Scientist: The target is a DNA-binding protein, or possibly one domain of it: MEGNLPPIDLLNAPPVMPWRQFADWIRMNDEHDVVWGWIRNGYIPSHKVGKYVMVNVALLVKQLMEKEWDS

The starting antibody Fv is: VH: EVQLVESGGGLVQPGGSLRLSCAASGFTDGVYYDHWVRQAPGKGLEWVGWIMPYEDFINYADSVKGRFTISADTSKNTAYLQMNSLRAEDTAVYYCARLNIIFGGSSGSNKISLYWGQGTLVTVSS VL: DIQMTQSPSSLSASVGDRVTITCRASQDIIGILAWYQQKPGKAPKLLIYSASRLESGVPSRFSGSGSGTDFTLTISSLQPEDFATYYCQQDHRAPYTFGQGTKVEIK

Predicted structure:
């Protein structure tokens, strides 16, 4: 291994993530309750897979790029 | 039919313990998590804590940290509040409440439903 | 912890009155605020979540507004069944604190 894990790469991000992994991925490691508040209120596109909550990262990235691009 | 039923309340001496149960039935869809909320006689609402059972993600109010423990048994669809080192100021009606979410997907419009039990009285007195 | 301050603590009103209750958060909670109604001896009932979204079955005379730190619950034309105690709650960051409550009484 040449070293530590590579930096977060948005272009290679998984298209979906478990929501707590997503919270860690965006550097909100100590604030999962805040991220859950965003998800519950519909600020972050999410869906149920079995009993778990998955963030739709692909859709989120698309939405964020369209907002910034269009504004 | 959706129901939440609390049980386990009663009279206990200071320093004692009680275990409250919140049995859920009739829930079929969505993602859920359970809150405990208490109300001292003649007083306002106080959030006690919550659990997301399938995530084992739990938070507590500062007033109960270290004395109260929230747990769940998903096979019985039941949440528990273990209360230890009880004090007179813990005297209250204890409610469980379940928040259920159906995600809106690409629309982003989530459907949220909140259900309450009837409450169970805990009295801490000598 | 985020403190939630309601005002007024109580008010007297007549049927048909417009009633406004305010709630202030000690920190920015964006719009992650709920309003509850509670009648004596009963569990609370959710009225509004996300500051302005009505729970299913809640009459349209109830409305909520605000963002950031300042929030308002409005009852446009008070009905006899609306005499109760109202609470706000922030749901942004644990612990999920309630306001002290506002009692709405018959004048």
């Amino acid at each position: 291994m040449e070293g530590n894990l590579p930096p977060i790469d948005l272009l290679n991000a998984p298209p979906v993530m478990p929501w707590r992994q997503f919270a860690d991925w965006i550097r909100m490691n100590d604030e999962h309750d805040v991220v859950w508040g965003w998800i519950r209120n519909g600020y972050i596109p999410s869906h149920k897979v079995g009993k778990y909550v998955m963030v739709n990262v692909a859709l989120l990235v698309k939405q964020l790029m369209e907002k910034e691009w269009d504004s | 039919e959706v129901q939440l039923v609390e049980s386990g309340g009663g009279l206990v001496q200071p320093g004692g313990s009680l275990r409250l149960s919140c049995a859920a039935s009739g829930f079929t869809d969505g993602v859920y998590y359970d809150h405990w909320v208490r109300q001292a006689p003649g007083k306002g609402l106080e959030w006690v804590g919550w659990i997301m059972p399938y995530e084992d993600f739990i938070n507590y109010a500062d007033s109960v940290k270290g004395r109260f423990t929230i747990s769940a048994d998903t096979s019985k669809n039941t949440a528990y509040l273990q209360m230890n080192s009880l004090r007179a100021e813990d005297t209250a009606v204890y409610y469980c409440a379940r928040l259920n979410i159906i995600f809106g997907g690409s629309s982003g419009s989530n459907k949220i439903s909140l259900y309450w039990g009837q409450g169970t009285l805990v009295t801490v007195s000598s | 912890d985020i403190q939630m301050t309601q005002s007024p603590s109580s008010l007297s009103a007549s049927v048909g009155d417009r009633v406004t209750i305010t709630c202030r958060a000690s920190q920015d909670i964006i719009g992650i605020l709920a309003w509850y109604q509670q009648k004596p001896g009963k569990a609370p009932k959710l009225l509004i979540y996300s500051a302005s979204r009505l729970e299913s079955g809640v009459p349209s005379r109830f409305s909520g507004s605000g963002s950031g730190t300042d929030f308002t619950l409005t009852i446009s034309s008070l009905q006899p069944e609306d005499f109760a105690t109202y609470y706000c709650q922030q749901d942004h960051r644990a612990p999920y604190t309630f306001g002290q409550g506002t009692k709405v009484e018959i004048k």

Colleague: All structures and binding changes here are computational predictions, not observations.

Scientist: The first trial is H:Tyr54→Asp, with H: and L: marking the antibody's heavy and light chains, each numbered sequentially, and target residues left unprefixed. What happens?

Colleague: Predicted binding is unchanged. The CDR-H2 tyrosine lies against Lys51, which aspartate only grazes despite its opposite charge. H:Glu55 gains packing with Arg20, perhaps compensating. The starting design remains the reference.

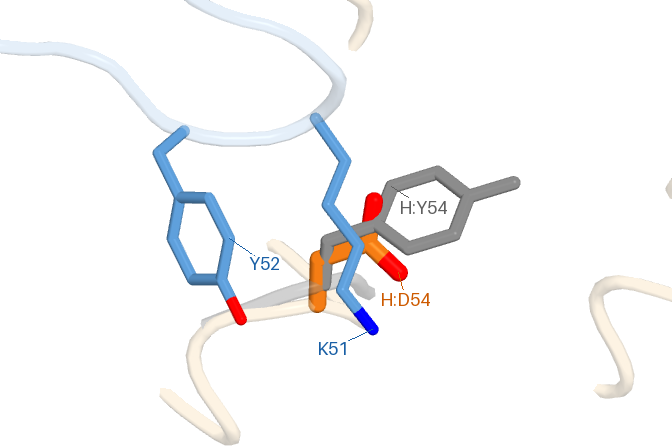
H:Tyr54→Asp near Lys51 and Tyr52, with the old side chain gray, the new one orange and target residues blue. The close-ups each come from a single predicted structure, whose polar contacts are dashed; the description keeps to bonds found in a majority of the models.

Scientist: What about L:Ile30→Leu, in CDR-L1?

Colleague: It is predicted to be neutral. Both residues rest against Tyr43, whose ring seems to accept either hydrophobic shape. The reference stays.

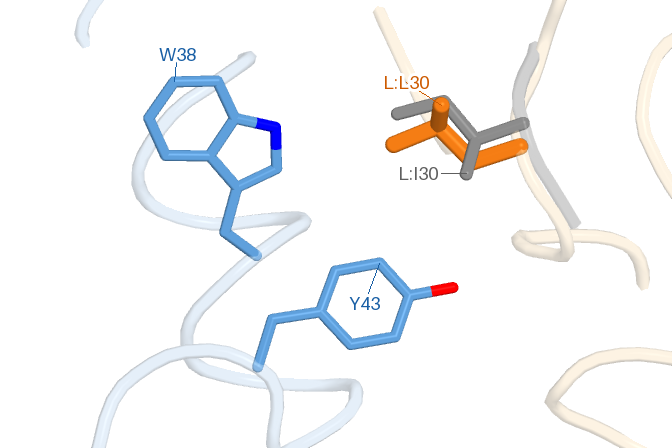
L:Ile30→Leu beside Trp38 and Tyr43.

Scientist: And H:Asp56→Leu, in CDR-H2?

Colleague: It scores level with the reference and is not kept. Either side chain merely brushes Arg20, so the charge probably matters little here.

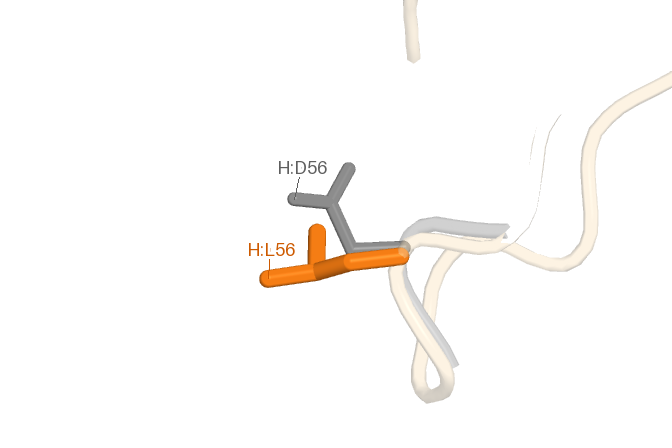
H:Asp56→Leu, with no target residue close enough to draw.

Scientist: How does L:His92→Thr fare, in CDR-L3?

Colleague: Predicted affinity holds steady, so histidine stays. It skims Asp33, Val34 and Trp38, while threonine skims only Asp33 and Val34. L:Ala94 also stops packing on Asp33, at no apparent cost.

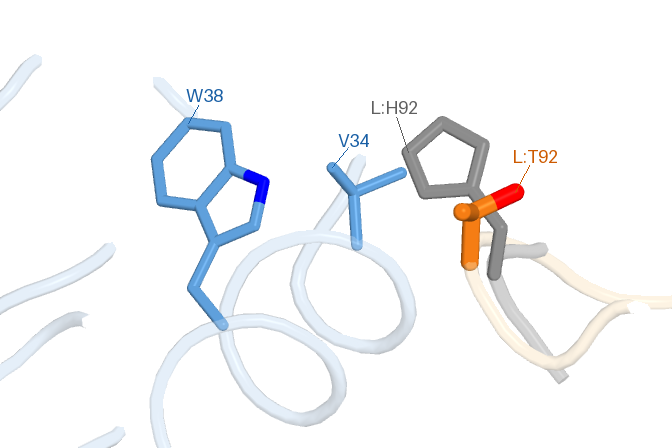
L:His92→Thr near Val34 and Trp38.

Scientist: What does H:Gly108→Leu do in CDR-H3?

Colleague: Predicted binding is unchanged, and the mutation is dropped. Glycine hardly reaches Gly42, whereas leucine makes a backbone-to-backbone hydrogen bond with it and leans on Tyr43. The contacts don't explain why this brings no gain.

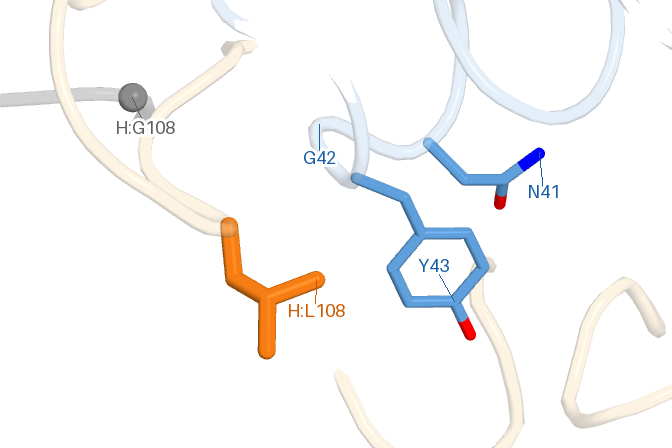
H:Gly108→Leu near Asn41, Gly42 and Tyr43, with the old binder laid onto the new pose.

Scientist: And H:Phe103→Val, in the same loop?

Colleague: Predicted affinity falls. Phenylalanine covers Ile39 on a target helix and the strand residues Ser46, His47 and Val53. Valine reaches Ser46, His47 and Lys48 but loses Ile39 and Val53, suggesting it is too small to span this hydrophobic patch. Phenylalanine stays.

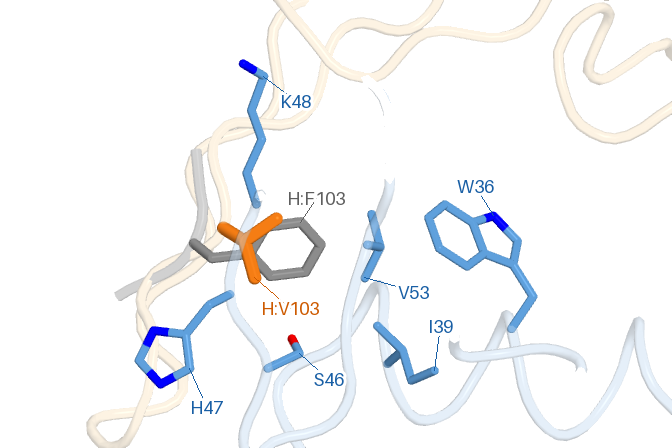
H:Phe103→Val among Trp36, Ile39, Ser46, His47, Lys48 and Val53.

Scientist: What comes of L:Tyr96→Asn, in CDR-L3?

Colleague: The modelled interface is no better or worse, so the reference stands. Tyrosine's marginal contact with Asp33 disappears, and H:Tyr33 loses its hydrogen bond to Trp36 while gaining packing on Arg40. L:Tyr96 seems to contribute little directly.

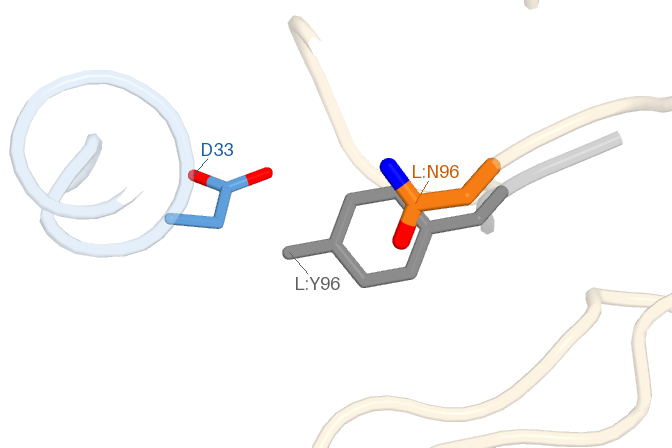
L:Tyr96→Asn near Asp33.

Scientist: Next is H:Asn110→Ile, in CDR-H3.

Colleague: It scores below the reference and is discarded. Asparagine hydrogen-bonds to the backbone of Ile39 and Arg40, near the end of a helix. Isoleucine's side chain cannot do that, which may explain the loss, though its placement is too uncertain to describe new contacts.

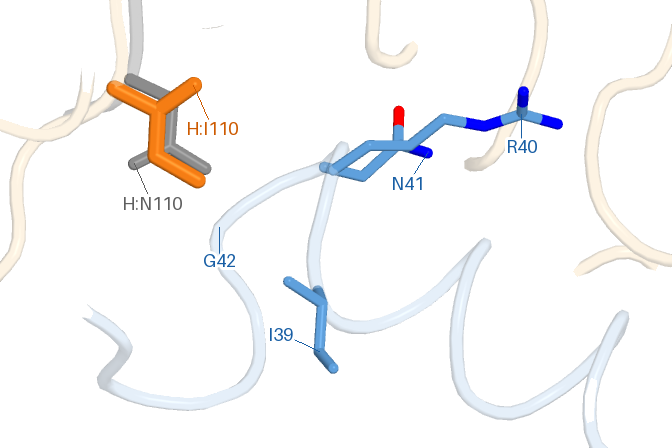
H:Asn110→Ile beside Ile39, Arg40, Asn41 and Gly42.

Scientist: What about H:Phe103→His?

Colleague: Predicted binding is reduced. Histidine hydrogen-bonds to Ser46 and lies against Lys48 and Val53, but gives up Ile39 and His47. Around Arg40, H:Tyr33 and H:Asn110 gain packing while H:Leu99 loses it, and H:Glu55 loses its bond to Trp19. A smaller, polar ring appears a poor substitute, so phenylalanine remains.

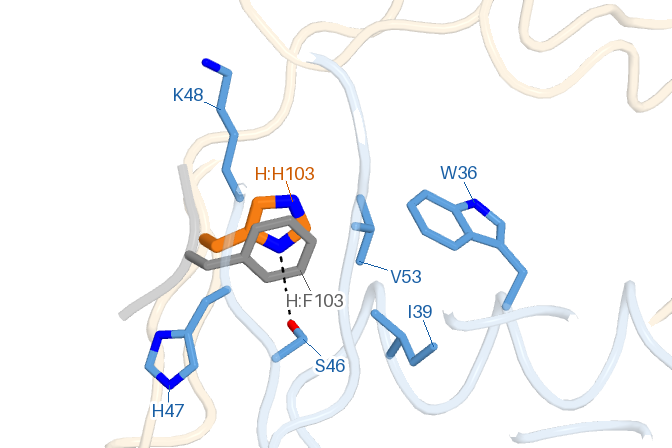
H:Phe103→His among Trp36, Ile39, Ser46, His47, Lys48 and Val53.

Scientist: How does H:Met52→Glu do, in CDR-H2?

Colleague: The modelled interface deteriorates. Methionine nestles against Trp19 and Trp36, whereas glutamate finds no lasting contact. Hydrogen bonds from H:Tyr33 to Trp36 and Arg40, and from H:Glu55 to Trp19, also vanish. A carboxylate is costly to bury and probably unsettles this aromatic patch, so methionine is retained.

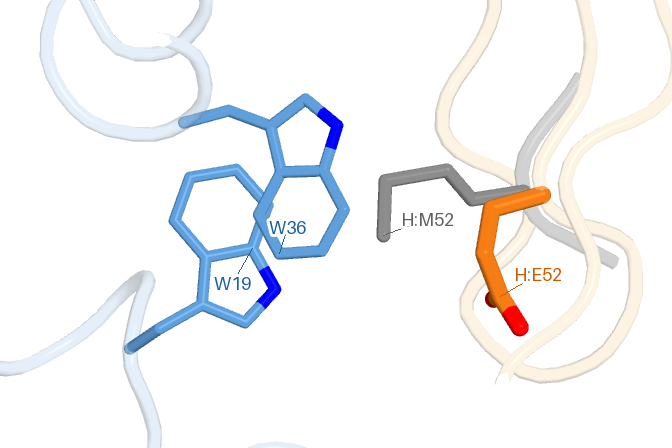
H:Met52→Glu beside Trp19 and Trp36.

Scientist: And H:Phe103→Trp?

Colleague: It is predicted to be deleterious and is set aside. Tryptophan hydrogen-bonds to the backbone and side chain of Ser46 and covers Ser46, His47, Lys48 and Val53. Like valine and histidine, however, it misses Ile39. That shared loss suggests phenylalanine's fit between helix and strands matters more than added hydrogen bonds.

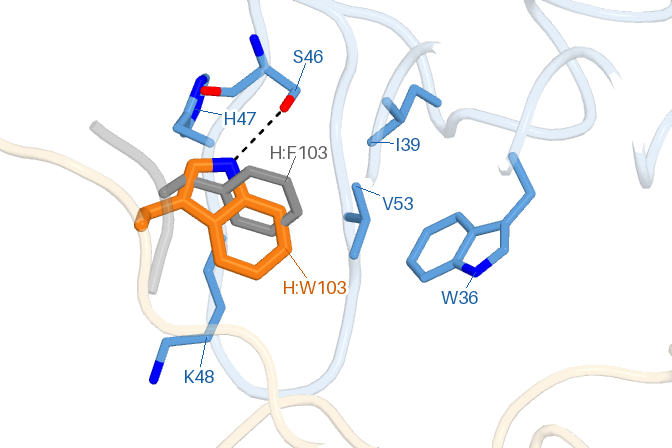
H:Phe103→Trp among Trp36, Ile39, Ser46, His47, Lys48 and Val53.

Scientist: What happens with L:Arg53→Leu, in CDR-L2?

Colleague: Predicted affinity does not move. Neither residue engages the target consistently, so there is presumably little to gain or lose. Arginine stays.

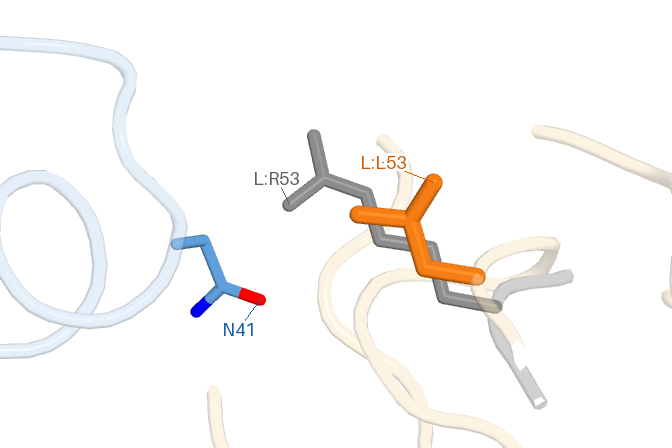
L:Arg53→Leu near Asn41.

Scientist: And L:Arg93→Phe, in CDR-L3?

Colleague: Predicted affinity falls, so the reference holds. Arginine both packs against Val34 and forms a salt bridge with Glu31, and phenylalanine preserves only the packing. New contacts of H:Tyr33 with Arg40 and L:His92 with Trp38 apparently cannot replace the charge pair.

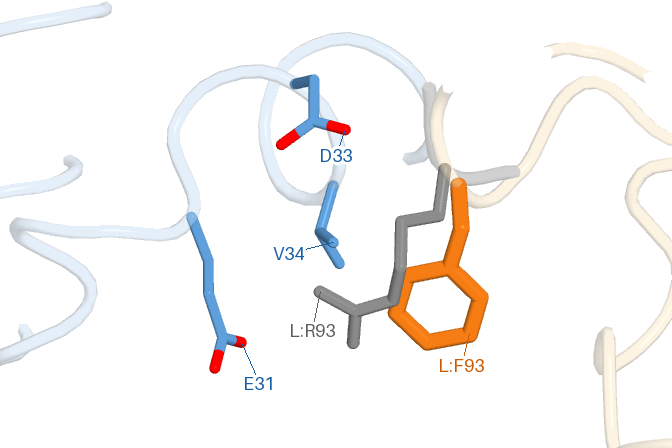
L:Arg93→Phe near Glu31, Asp33 and Val34.

Scientist: What about its neighbour, L:Ala94→Thr?

Colleague: Predicted binding is improved. Alanine sits against Asp33 and hydrogen-bonds to it through the backbone. Threonine keeps both interactions and adds a side-chain hydrogen bond. A small hydroxyl donor suits the carboxylate, which likely explains the gain. This design becomes the reference.

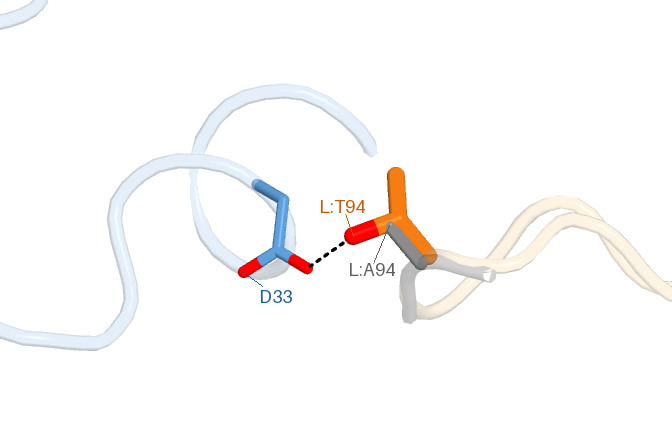
L:Ala94→Thr beside Asp33.

Scientist: How does H:Glu55→Asp fare, in CDR-H2?

Colleague: It scores alongside the new reference, so glutamate stays. Both acids hydrogen-bond to Trp19, suggesting either length serves. Aspartate also packs on Trp19 and bonds to Arg20 through its own backbone, without a predicted benefit.

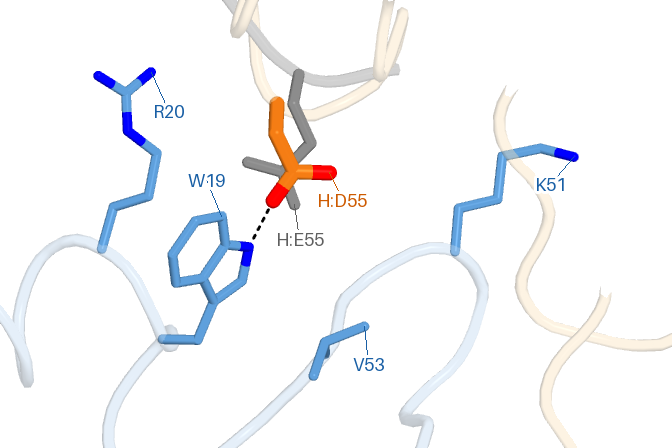
H:Glu55→Asp near Trp19, Arg20, Lys51 and Val53.

Scientist: And H:Tyr33→Lys, in CDR-H1?

Colleague: Predicted binding is sharply reduced, and the mutation is rejected. Tyrosine packs against Trp36 in the reference, while lysine cannot be placed reliably. Losing the ring and bringing positive charge near Arg40 could both hurt, but that is inference.

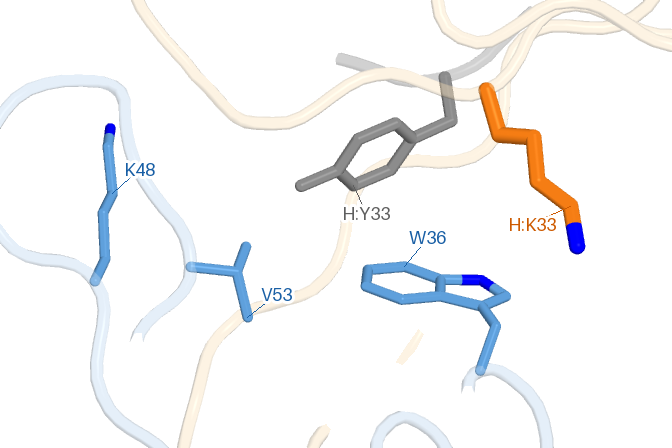
H:Tyr33→Lys near Trp36, Lys48 and Val53.

Scientist: What does H:Tyr54→Asp do with L:Thr94 present?

Colleague: It is again predicted to be neutral. This time aspartate packs against Lys51 as tyrosine does, but forms no salt bridge. The position looks tolerant, and tyrosine stays.

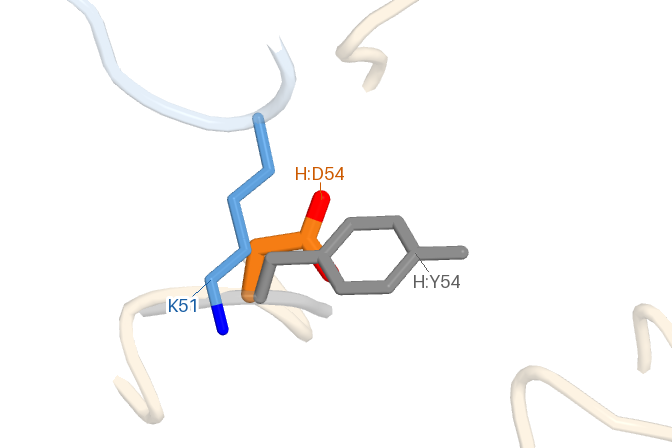
H:Tyr54→Asp beside Lys51.

Scientist: And L:His92→Ala?

Colleague: Predicted affinity rises, making this the reference. Histidine lightly touches Asp33, Val34, Trp38 and Arg40, and alanine is just as loosely engaged with Asp33, Val34 and Gly37. Elsewhere, L:Ile30 gains a backbone hydrogen bond to Tyr43, while L:Asp91 loses its backbone bond to Arg40. Removing bulk may let the light chain settle differently, though the contacts don't establish this. Threonine's neutral result came before L:Thr94, so the two are not directly comparable.

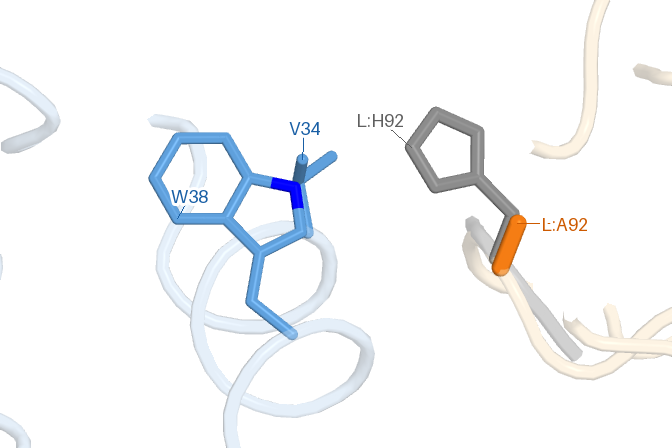
L:His92→Ala near Val34 and Trp38.

Scientist: Which design is best overall?

Colleague: The one carrying L:Ala94→Thr and L:His92→Ala. It scores far above the start, although its modelled interface is only moderately certain: VH: EVQLVESGGGLVQPGGSLRLSCAASGFTDGVYYDHWVRQAPGKGLEWVGWIMPYEDFINYADSVKGRFTISADTSKNTAYLQMNSLRAEDTAVYYCARLNIIFGGSSGSNKISLYWGQGTLVTVSS VL: DIQMTQSPSSLSASVGDRVTITCRASQDIIGILAWYQQKPGKAPKLLIYSASRLESGVPSRFSGSGSGTDFTLTISSLQPEDFATYYCQQDARTPYTFGQGTKVEIK

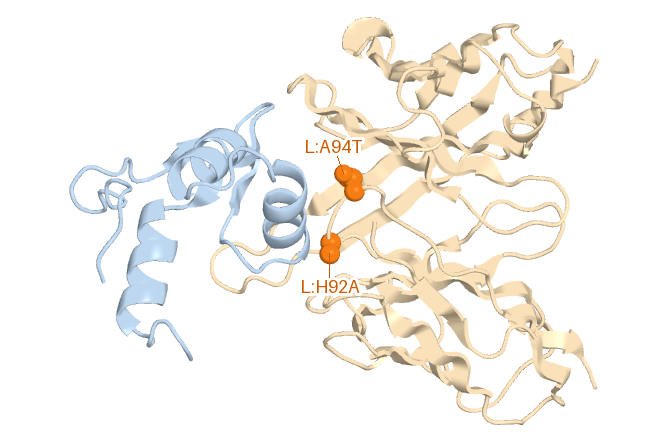
The final complex, with the target pale blue, the binder pale orange and the mutated side chains as orange spheres.

Scientist: So what does this target want from a binder?

Colleague: The predictions favor an aromatic H:Tyr33 against Trp36, a nonpolar H:Met52 against Trp19 and Trp36, and H:Phe103 spanning Ile39 and the strands. Among polar contacts, they favor H:Asn110 bonding to the backbone of Ile39 and Arg40, a positive L:Arg93 facing Glu31, and a hydroxyl at L:Thr94 for Asp33, with a small L:Ala92 nearby. H:Trp50, H:Phe57, H:Ile101, L:Ile32 and the L:Asp91 salt bridge to Arg40 also persist in the modelled interface, but were not varied.

They argue against charged replacements for H:Tyr33 or H:Met52, smaller, larger or more polar substitutes for H:Phe103, and hydrophobic swaps at H:Asn110 or L:Arg93. Added contacts alone are a poor guide, since those made at H:108 and H:55 leave predicted binding unchanged.